The target was the nucleotide exchange factor GrpE from unclassified Acidobacteriota.

Target sequence: MDLDEAYKKLAERQREVEEKLRELAALADEVATAQHQFRRVEMDKFEELNQALEAALEDYARARRRFGEALQGE

Starting antibody Fv, with heavy (HC) and light (LC) chains each numbered sequentially: VH: EVQLQQSGAELVKPGASVKLSCKASGYTSTLQFIHWVKQRPGRGLEWIGRILPEVSPIKYNLKFKSKATLTVDKPSSTAYMQLSSLTSEDSAVYYCARGPFLGVPNLRYWGQGTTLTVSS VL: QAVVTQESALTTSPGETVTLTCRSSTGAVDDDYDFNWVQEKPRHLFTGLIGGTSNRIPGVPARFSGSLIGNKAALTITGAQTEDEAIYFCALVYGSVYVFGGGTKLTVL

Modelled complex:
């Protein structure tokens, strides 16, 4: 993978992380605004988004390492 | 300028719980994880887990998942770690540390540590 | 379940170059792993030095560098100073999980 491809992949993975973070933040804000306890549905959604965020962070970490290798390896 | 101020030393009995705190000041322009680390003499360091204060996603070291609970109070910029069912093996100095959410992972800034002594 | 192994102690002198090493029991320093280095000075004064195996954290003196030598991570201090006397921990980083070594006590005489 050349340097330009590695950079574009890294940028894509970063956008995916930021999107999942925004989804988590939006859910937290919605519940805080309603001023009631999370229902089972909201708790399941939080767990789903947390898992998706962790997967996106792992993909980002791999892309970050590959970009770093491309910078050093030519 | 970033500072992490931790709560004072604790002396507790076996079987009890304790809640340690870590107050962050001097925010950066980027999101930061708060990490927790255990230090016992001769045992080196053990990473316990980390939390992103803004929306509270958490990752635990599996070894500590039933021992430690990480939380955050956003208005006060304070992270907490509760340790449950304390034994003498939990006697240690506990640190919080701060590193970036994105970019190259690191543990750039550290608190001063909180000494926990579990004694009968 | 990785075990991270470091030299227990090293001695150097002011002005000398010293290299500390760090090895994972899983053996691989490949695409899925990197290493951090952390310094502990007396009175539990901790600070990060290196992230991502070779990325010096802003504010860390240029004499500190991180690299891979064979299957080991290395922290090199080029021109050691008396203030560098400290304990140095490496950590293997995989999947956002950190696994620390036992630390290397560096003495500068």
């Amino acid at each position: 993978m050349d340097l330009d491809e590695a950079y574009k992949k890294l940028a894509e993975r970063q956008r995916e992380v930021e999107e999942k973070l925004r989804e988590l933040a939006a859910l937290a804000d919605e519940v805080a605004t309603a001023q009631h306890q999370f229902r089972r549905v909201e708790m399941d959604k939080f767990e789903e988004l947390n898992q998706a965020l962790e997967a996106a962070l792992e993909d980002y970490a791999r892309a970050r390492r590959r970009f770093g290798e491309a910078l050093q390896g030519e | 300028e970033v500072q992490l101020q931790q709560s004072g030393a604790e002396l507790v009995k076996p079987g009890a719980s304790v809640k340690l705190s870590c107050k962050a000041s001097g925010y950066t322009s980027t999101l930061q994880f708060i990490h927790w680390v255990k230090q016992r003499p001769g045992r080196g360091l053990e990473w316990i887990g980390r939390i992103l204060p803004e929306v509270s996603p958490i990752k635990y070291n599996l070894k500590f998942k039933s021992k430690a609970t990480l939380t955050v109070d956003k208005p006060s910029s304070t992270a907490y770690m509760q340790l449950s069912s304390l034994t003498s093996e939990d006697s240690a100095v506990y640190y919080c540390a701060r590193g970036p959410f994105l970019g190259v992972p690191n543990l750039r800034y550290w608190g001063q540590g909180t000494t926990l002594t579990v004694s009968s | 379940q990785a075990v991270v192994t470091q030299e227990s102690a090293l001695t150097t002198s002011p002005g000398e170059t010293v290299t500390l090493t760090c090895r994972s029991s899983t053996g691989a320093v490949d695409d899925d792993y990197d290493f951090n280095w952390v310094q502990e000075k007396p009175r539990h004064l901790f600070t990060g030095l290196i992230g991502g195996t070779s990325n010096r954290i802003p504010g860390v003196p240029a004499r500190f560098s991180g690299s891979l030598i064979g299957n080991k991570a290395a922290l090199t201090i080029t021109g050691a100073q008396t203030e560098d006397e400290a304990i140095y921990f490496c950590a293997l980083v995989y999947g956002s999980v950190y696994v620390f070594g036992g630390g290397t006590k560096l003495t500068v005489l």

All structures and effects on binding are a model's predictions, plausible estimates rather than measurements.

The first variant, HC G103->S, altered a CDR-H3 glycine whose backbone hydrogen-bonded to target Y60. Predicted affinity fell sharply, and the starting design remained the running best. No reliable complex emerged, suggesting that even a small side chain crowded the site or disturbed a loop conformation that needed glycine.

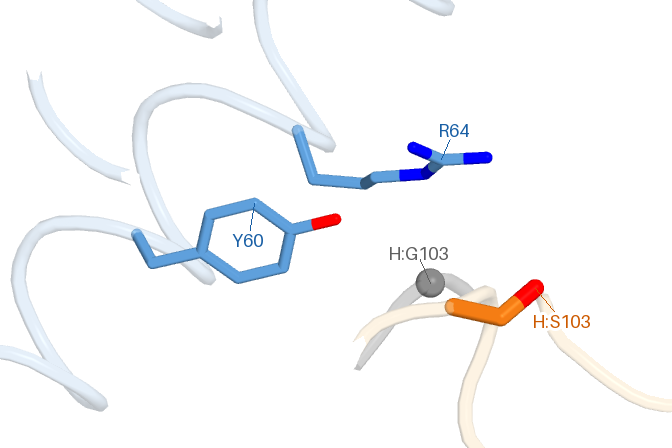
HC G103->S beside target Y60 and R64, with the old residue in gray, the new in orange and the target in blue. These views use one predicted model apiece and draw its polar contacts as dashes; a bond that most other predictions lack is treated as absent in the text.

HC F101->Y + HC G103->R changed the same glycine and a phenylalanine that lay against target V17, L21 and L57. A large fall in predicted affinity followed. The binding mode became uncertain. A hydroxyl in a nonpolar patch may have been costly, but losing the glycine could have sufficed.

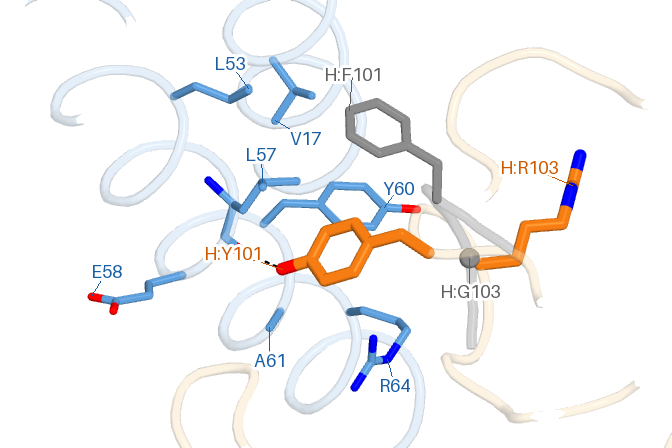
HC F101->Y + HC G103->R with target V17, L53, L57, E58, Y60, A61 and R64.

In HC K59->I + HC L102->I, the original CDR-H2 lysine contacted target E54, and the CDR-H3 leucine contacted target Q14, V17 and Y60. Predicted affinity dropped far below the running best. The Fv could not be placed reliably, perhaps because it lost a positive charge near the glutamate or because a β-branched residue fitted the loop poorly.

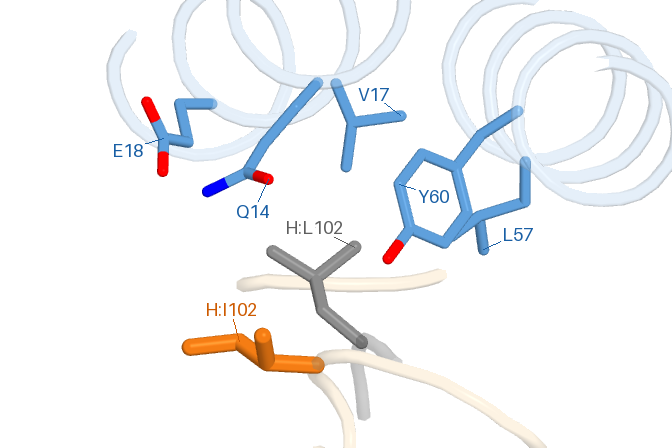
HC L102->I, overlaid on the earlier pose, with target Q14, V17, E18, L57 and Y60.

HC L52->D replaced a CDR-H2 leucine that rested on target L21. Predicted affinity fell steeply. No dependable contacts could be assigned, but aspartate would presumably pay to shed its water beside a leucine while offering little nonpolar surface in return.

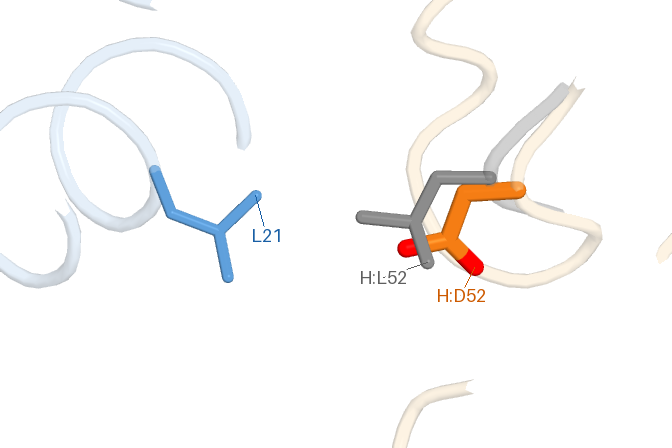
HC L52->D, overlaid on the earlier pose, with target L21.

HC G103->P again replaced the glycine bonded to target Y60. The result was a large fall in predicted affinity, with no well-defined complex. Proline restricts the backbone and lacks an amide hydrogen, although the similar result with serine pointed to a more general need for glycine.

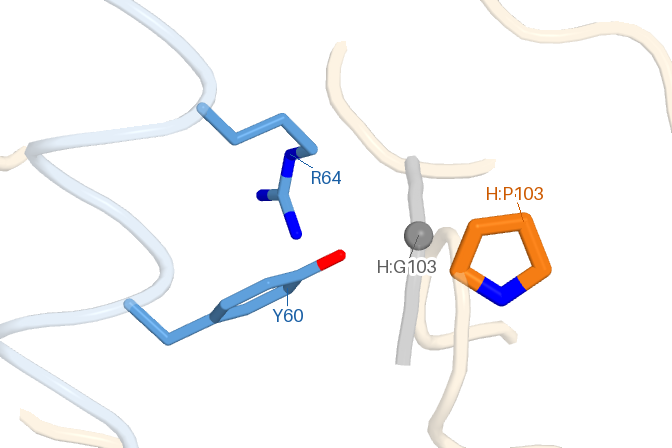
HC G103->P with target Y60 and R64.

HC R50->L + LC D31->E involved two charged residues. HC R50 formed a salt bridge with target E54, while LC D31, in CDR-L1, made a backbone hydrogen bond to target R65, paired with target R66 and lay near the like-charged target E69. Predicted affinity fell greatly, and the pose was unresolved. Removing the arginine was the more drastic chemical change, but neither substitution was tested alone.

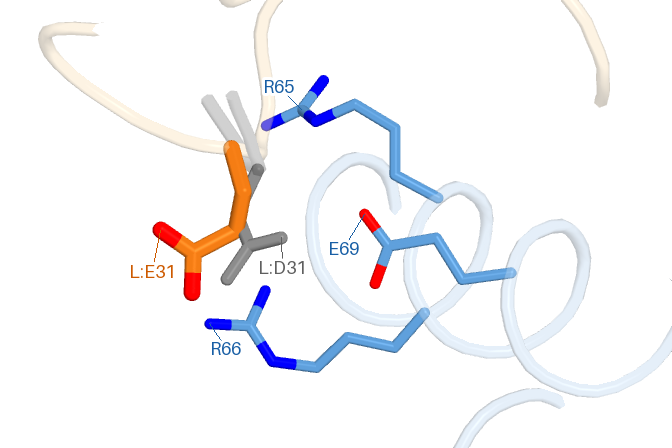
LC D31->E, overlaid on the earlier pose, with target R65, R66 and E69.

HC F33->V + HC L102->Y changed a CDR-H1 phenylalanine that grazed target L57 and the leucine against target Q14, V17 and Y60. This pair lowered predicted affinity substantially and gave no trustworthy pose. The smaller valine might have left neighboring loops unsupported, or the tyrosine hydroxyl might have been hard to accommodate.

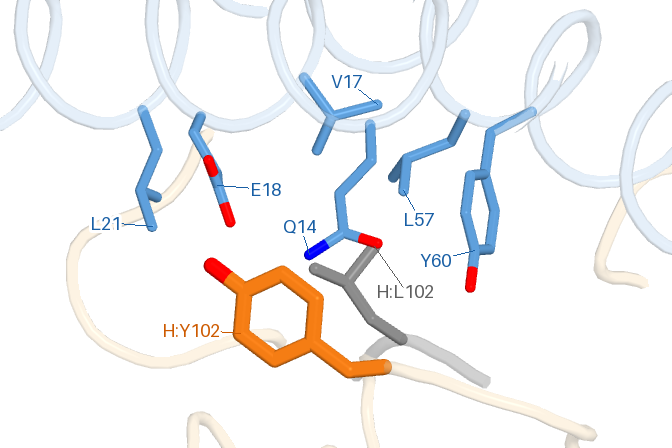
HC L102->Y, overlaid on the earlier pose, with target Q14, V17, E18, L21, L57 and Y60.

HC G103->E put an acidic residue at the backbone contact with target Y60. Predicted affinity fell by a wide margin, and the model settled on no clear complex. Any attraction to nearby target R64 apparently could not make up for the lost glycine.

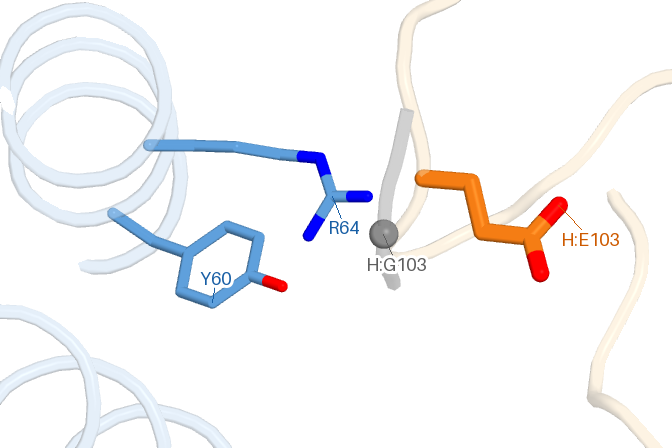
HC G103->E with target Y60 and R64.

HC V104->P replaced a CDR-H3 valine that only brushed target R64. Predicted affinity rose, and this variant became the running best. The proline packed against target R64 and LC S96 gained a hydrogen bond to target E54, although HC L102 lost contact with target V17. The ring may have held the loop in a suitable shape while presenting a compact surface to the long arginine side chain.

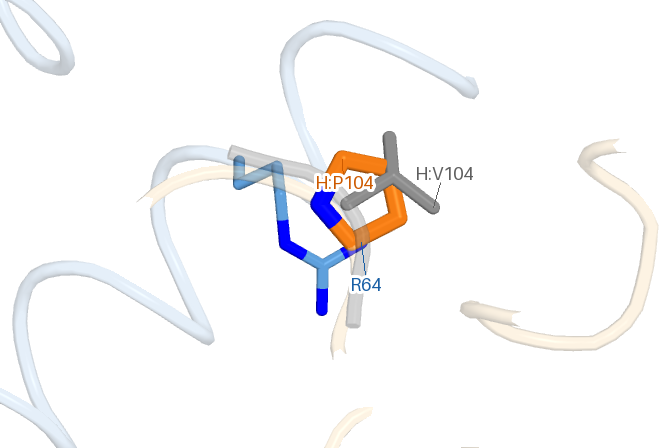
HC V104->P with target R64.

On that background, HC P57->F + HC G103->I changed a CDR-H2 proline touching target L24 and L53, along with the glycine bonded to target Y60. Predicted affinity fell far, leaving no interpretable interface. Given the earlier glycine substitutions, HC G103->I was the likelier cause, and little could be concluded about the phenylalanine.

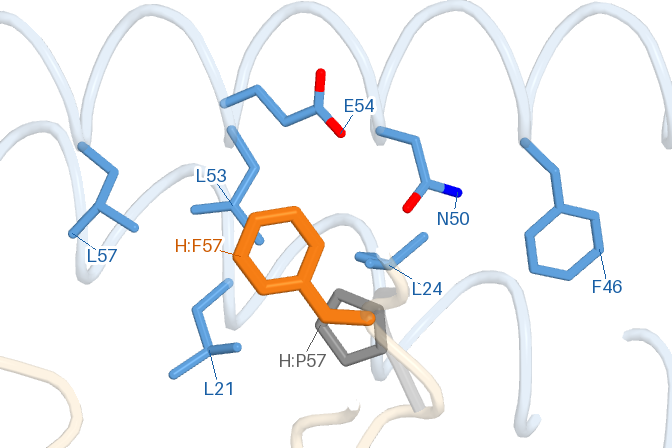
HC P57->F with target L21, L24, F46, N50, L53, E54 and L57.

HC V55->S + HC L102->F replaced a CDR-H2 valine lying on target L21 and A25, and the leucine that now touched target Q14 and Y60. There was a steep fall in predicted affinity, and the Fv's placement was uncertain. Polar serine may have weakened a hydrophobic contact, though its effect was not isolated.

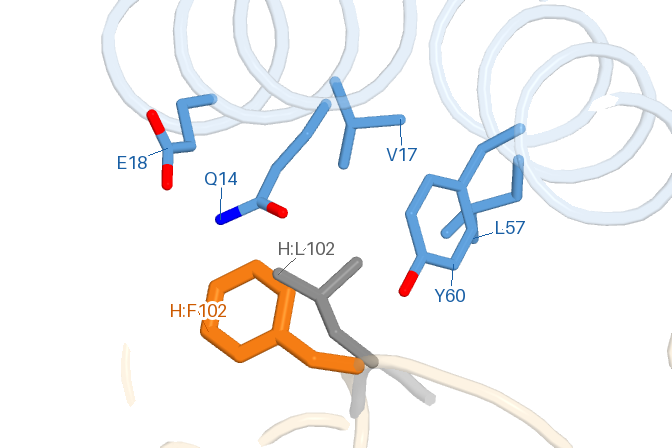
HC L102->F, overlaid on the earlier pose, with target Q14, V17, E18, L57 and Y60.

HC L102->F + LC G95->K paired the same leucine substitution with one at a CDR-L3 glycine in marginal contact with target E58. Predicted affinity rose, and both were carried forward. HC F102 reached target V17 and E18 as well as Q14 and Y60, and LC K95 lay against target E58. Elsewhere, HC V55 lost contact with target L21, and LC D31 was no longer close to target E69. The broader ring and a positive charge near a glutamate could each have helped. Since phenylalanine was accommodated here, HC V55->S became the more probable cause of the preceding fall.

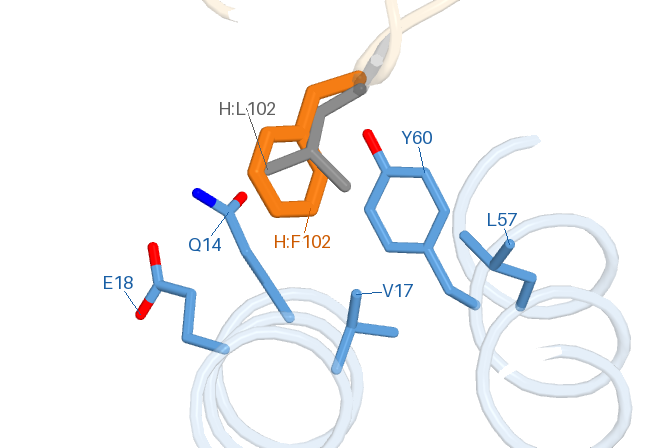
HC L102->F with target Q14, V17, E18, L57 and Y60.

HC P57->F + LC D31->E changed the proline against target L24 and L53 and the aspartate that, in the running best, retained just its backbone hydrogen bond to target R65. A rise in predicted affinity made this the new running best. HC F57 lay across target N50, L53 and E54, while LC E31 kept the hydrogen bond and restored the salt bridge to target R66. Target E54 switched its salt bridge from HC R50 to HC K59, and HC I58 lost a backbone hydrogen bond to target N50. Wider aromatic packing and glutamate's longer reach were plausible but inseparable contributors. Both substitutions had appeared in earlier variants whose falls probably stemmed from the accompanying changes.

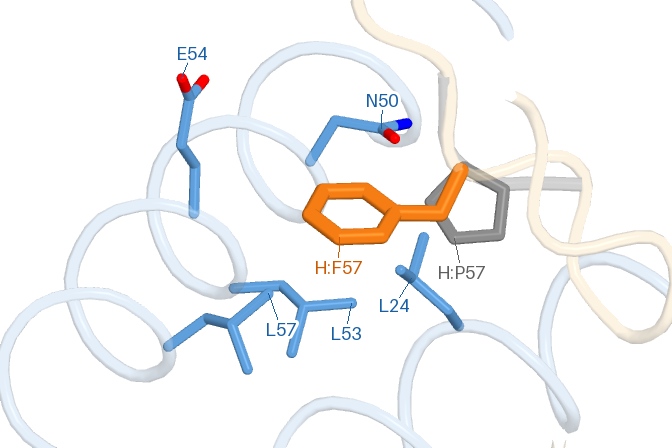
HC P57->F with target L24, N50, L53, E54 and L57.

HC F101->M + LC Y33->D replaced the phenylalanine on target V17, L21 and L57 and a CDR-L1 tyrosine that scarcely reached target R65. Predicted affinity fell, so neither was kept. Of the three contacts, HC M101 retained only target L57, although HC L31 gained one with target L21. LC D33 remained at the fringe of target R65. Flexible methionine probably covered the hydrophobic patch less fully than the ring, and the new charge brought no compensating salt bridge.

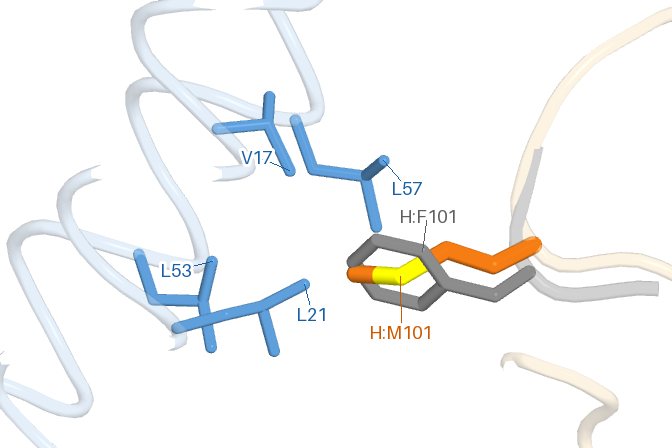
HC F101->M with target V17, L21, L53 and L57.

HC I58->E altered a CDR-H2 isoleucine in light contact with target N50. Predicted affinity fell markedly, far below the running best. The glutamate only grazed target E54, so the contacts did not explain the size of the fall. Charge repulsion or disturbed packing within the Fv might have contributed.

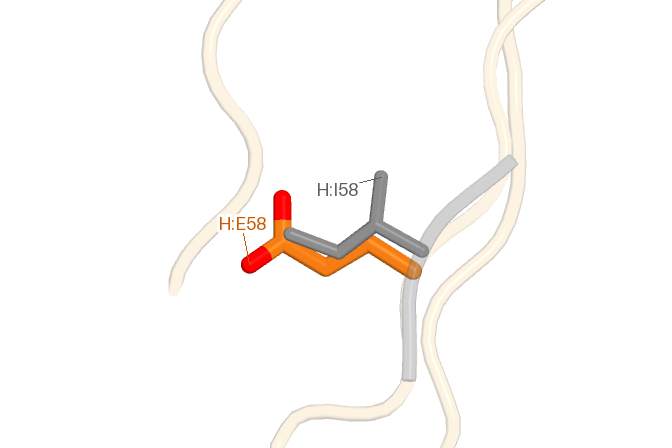
HC I58->E, with no target residue near enough to be drawn.

The best design overall carried HC P57->F + HC L102->F + HC V104->P + LC D31->E + LC G95->K. Its interface was confidently modelled, and its predicted affinity was far above that of the starting design.

Final sequence: VH: EVQLQQSGAELVKPGASVKLSCKASGYTSTLQFIHWVKQRPGRGLEWIGRILPEVSFIKYNLKFKSKATLTVDKPSSTAYMQLSSLTSEDSAVYYCARGPFFGPPNLRYWGQGTTLTVSS VL: QAVVTQESALTTSPGETVTLTCRSSTGAVDEDYDFNWVQEKPRHLFTGLIGGTSNRIPGVPARFSGSLIGNKAALTITGAQTEDEAIYFCALVYKSVYVFGGGTKLTVL

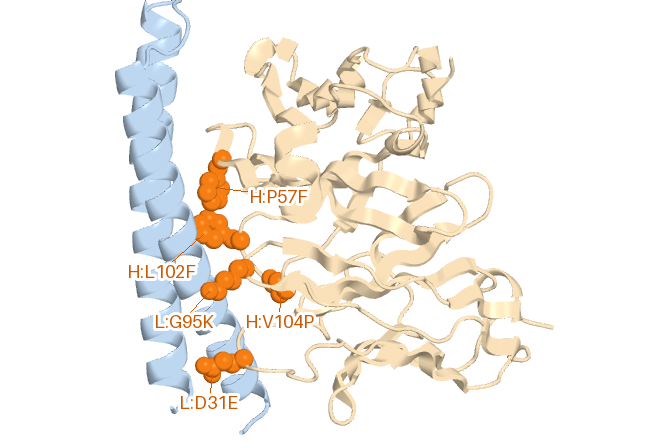
The final complex, with the target in pale blue, the Fv in pale orange and side chains differing from the start as orange spheres.

Taken together, the predictions favored hydrophobic coverage of the target's helices: HC F101 on target V17, L21 and L57, HC F102 on target Q14, V17, E18 and Y60, HC F57 on target N50, L53 and E54, and HC V55 on target L24 and A25. In CDR-H3 they favored HC G103, with its backbone bonded to target Y60, followed by a rigid HC P104 against target R64. The preferred design also matched the target's charges. Acidic LC E31, D32 and D34 (the latter two never varied) met target R62, R64, R65 and R66, while HC K59 and LC K95 faced target E54 and E58, respectively. The predictions most clearly disfavored replacing HC G103 or putting an acidic residue at HC 52 or HC 58. On the weaker evidence of paired substitutions, they also disfavored serine at HC 55, methionine at HC 101 and removing the positive charge at HC 50 or HC 59.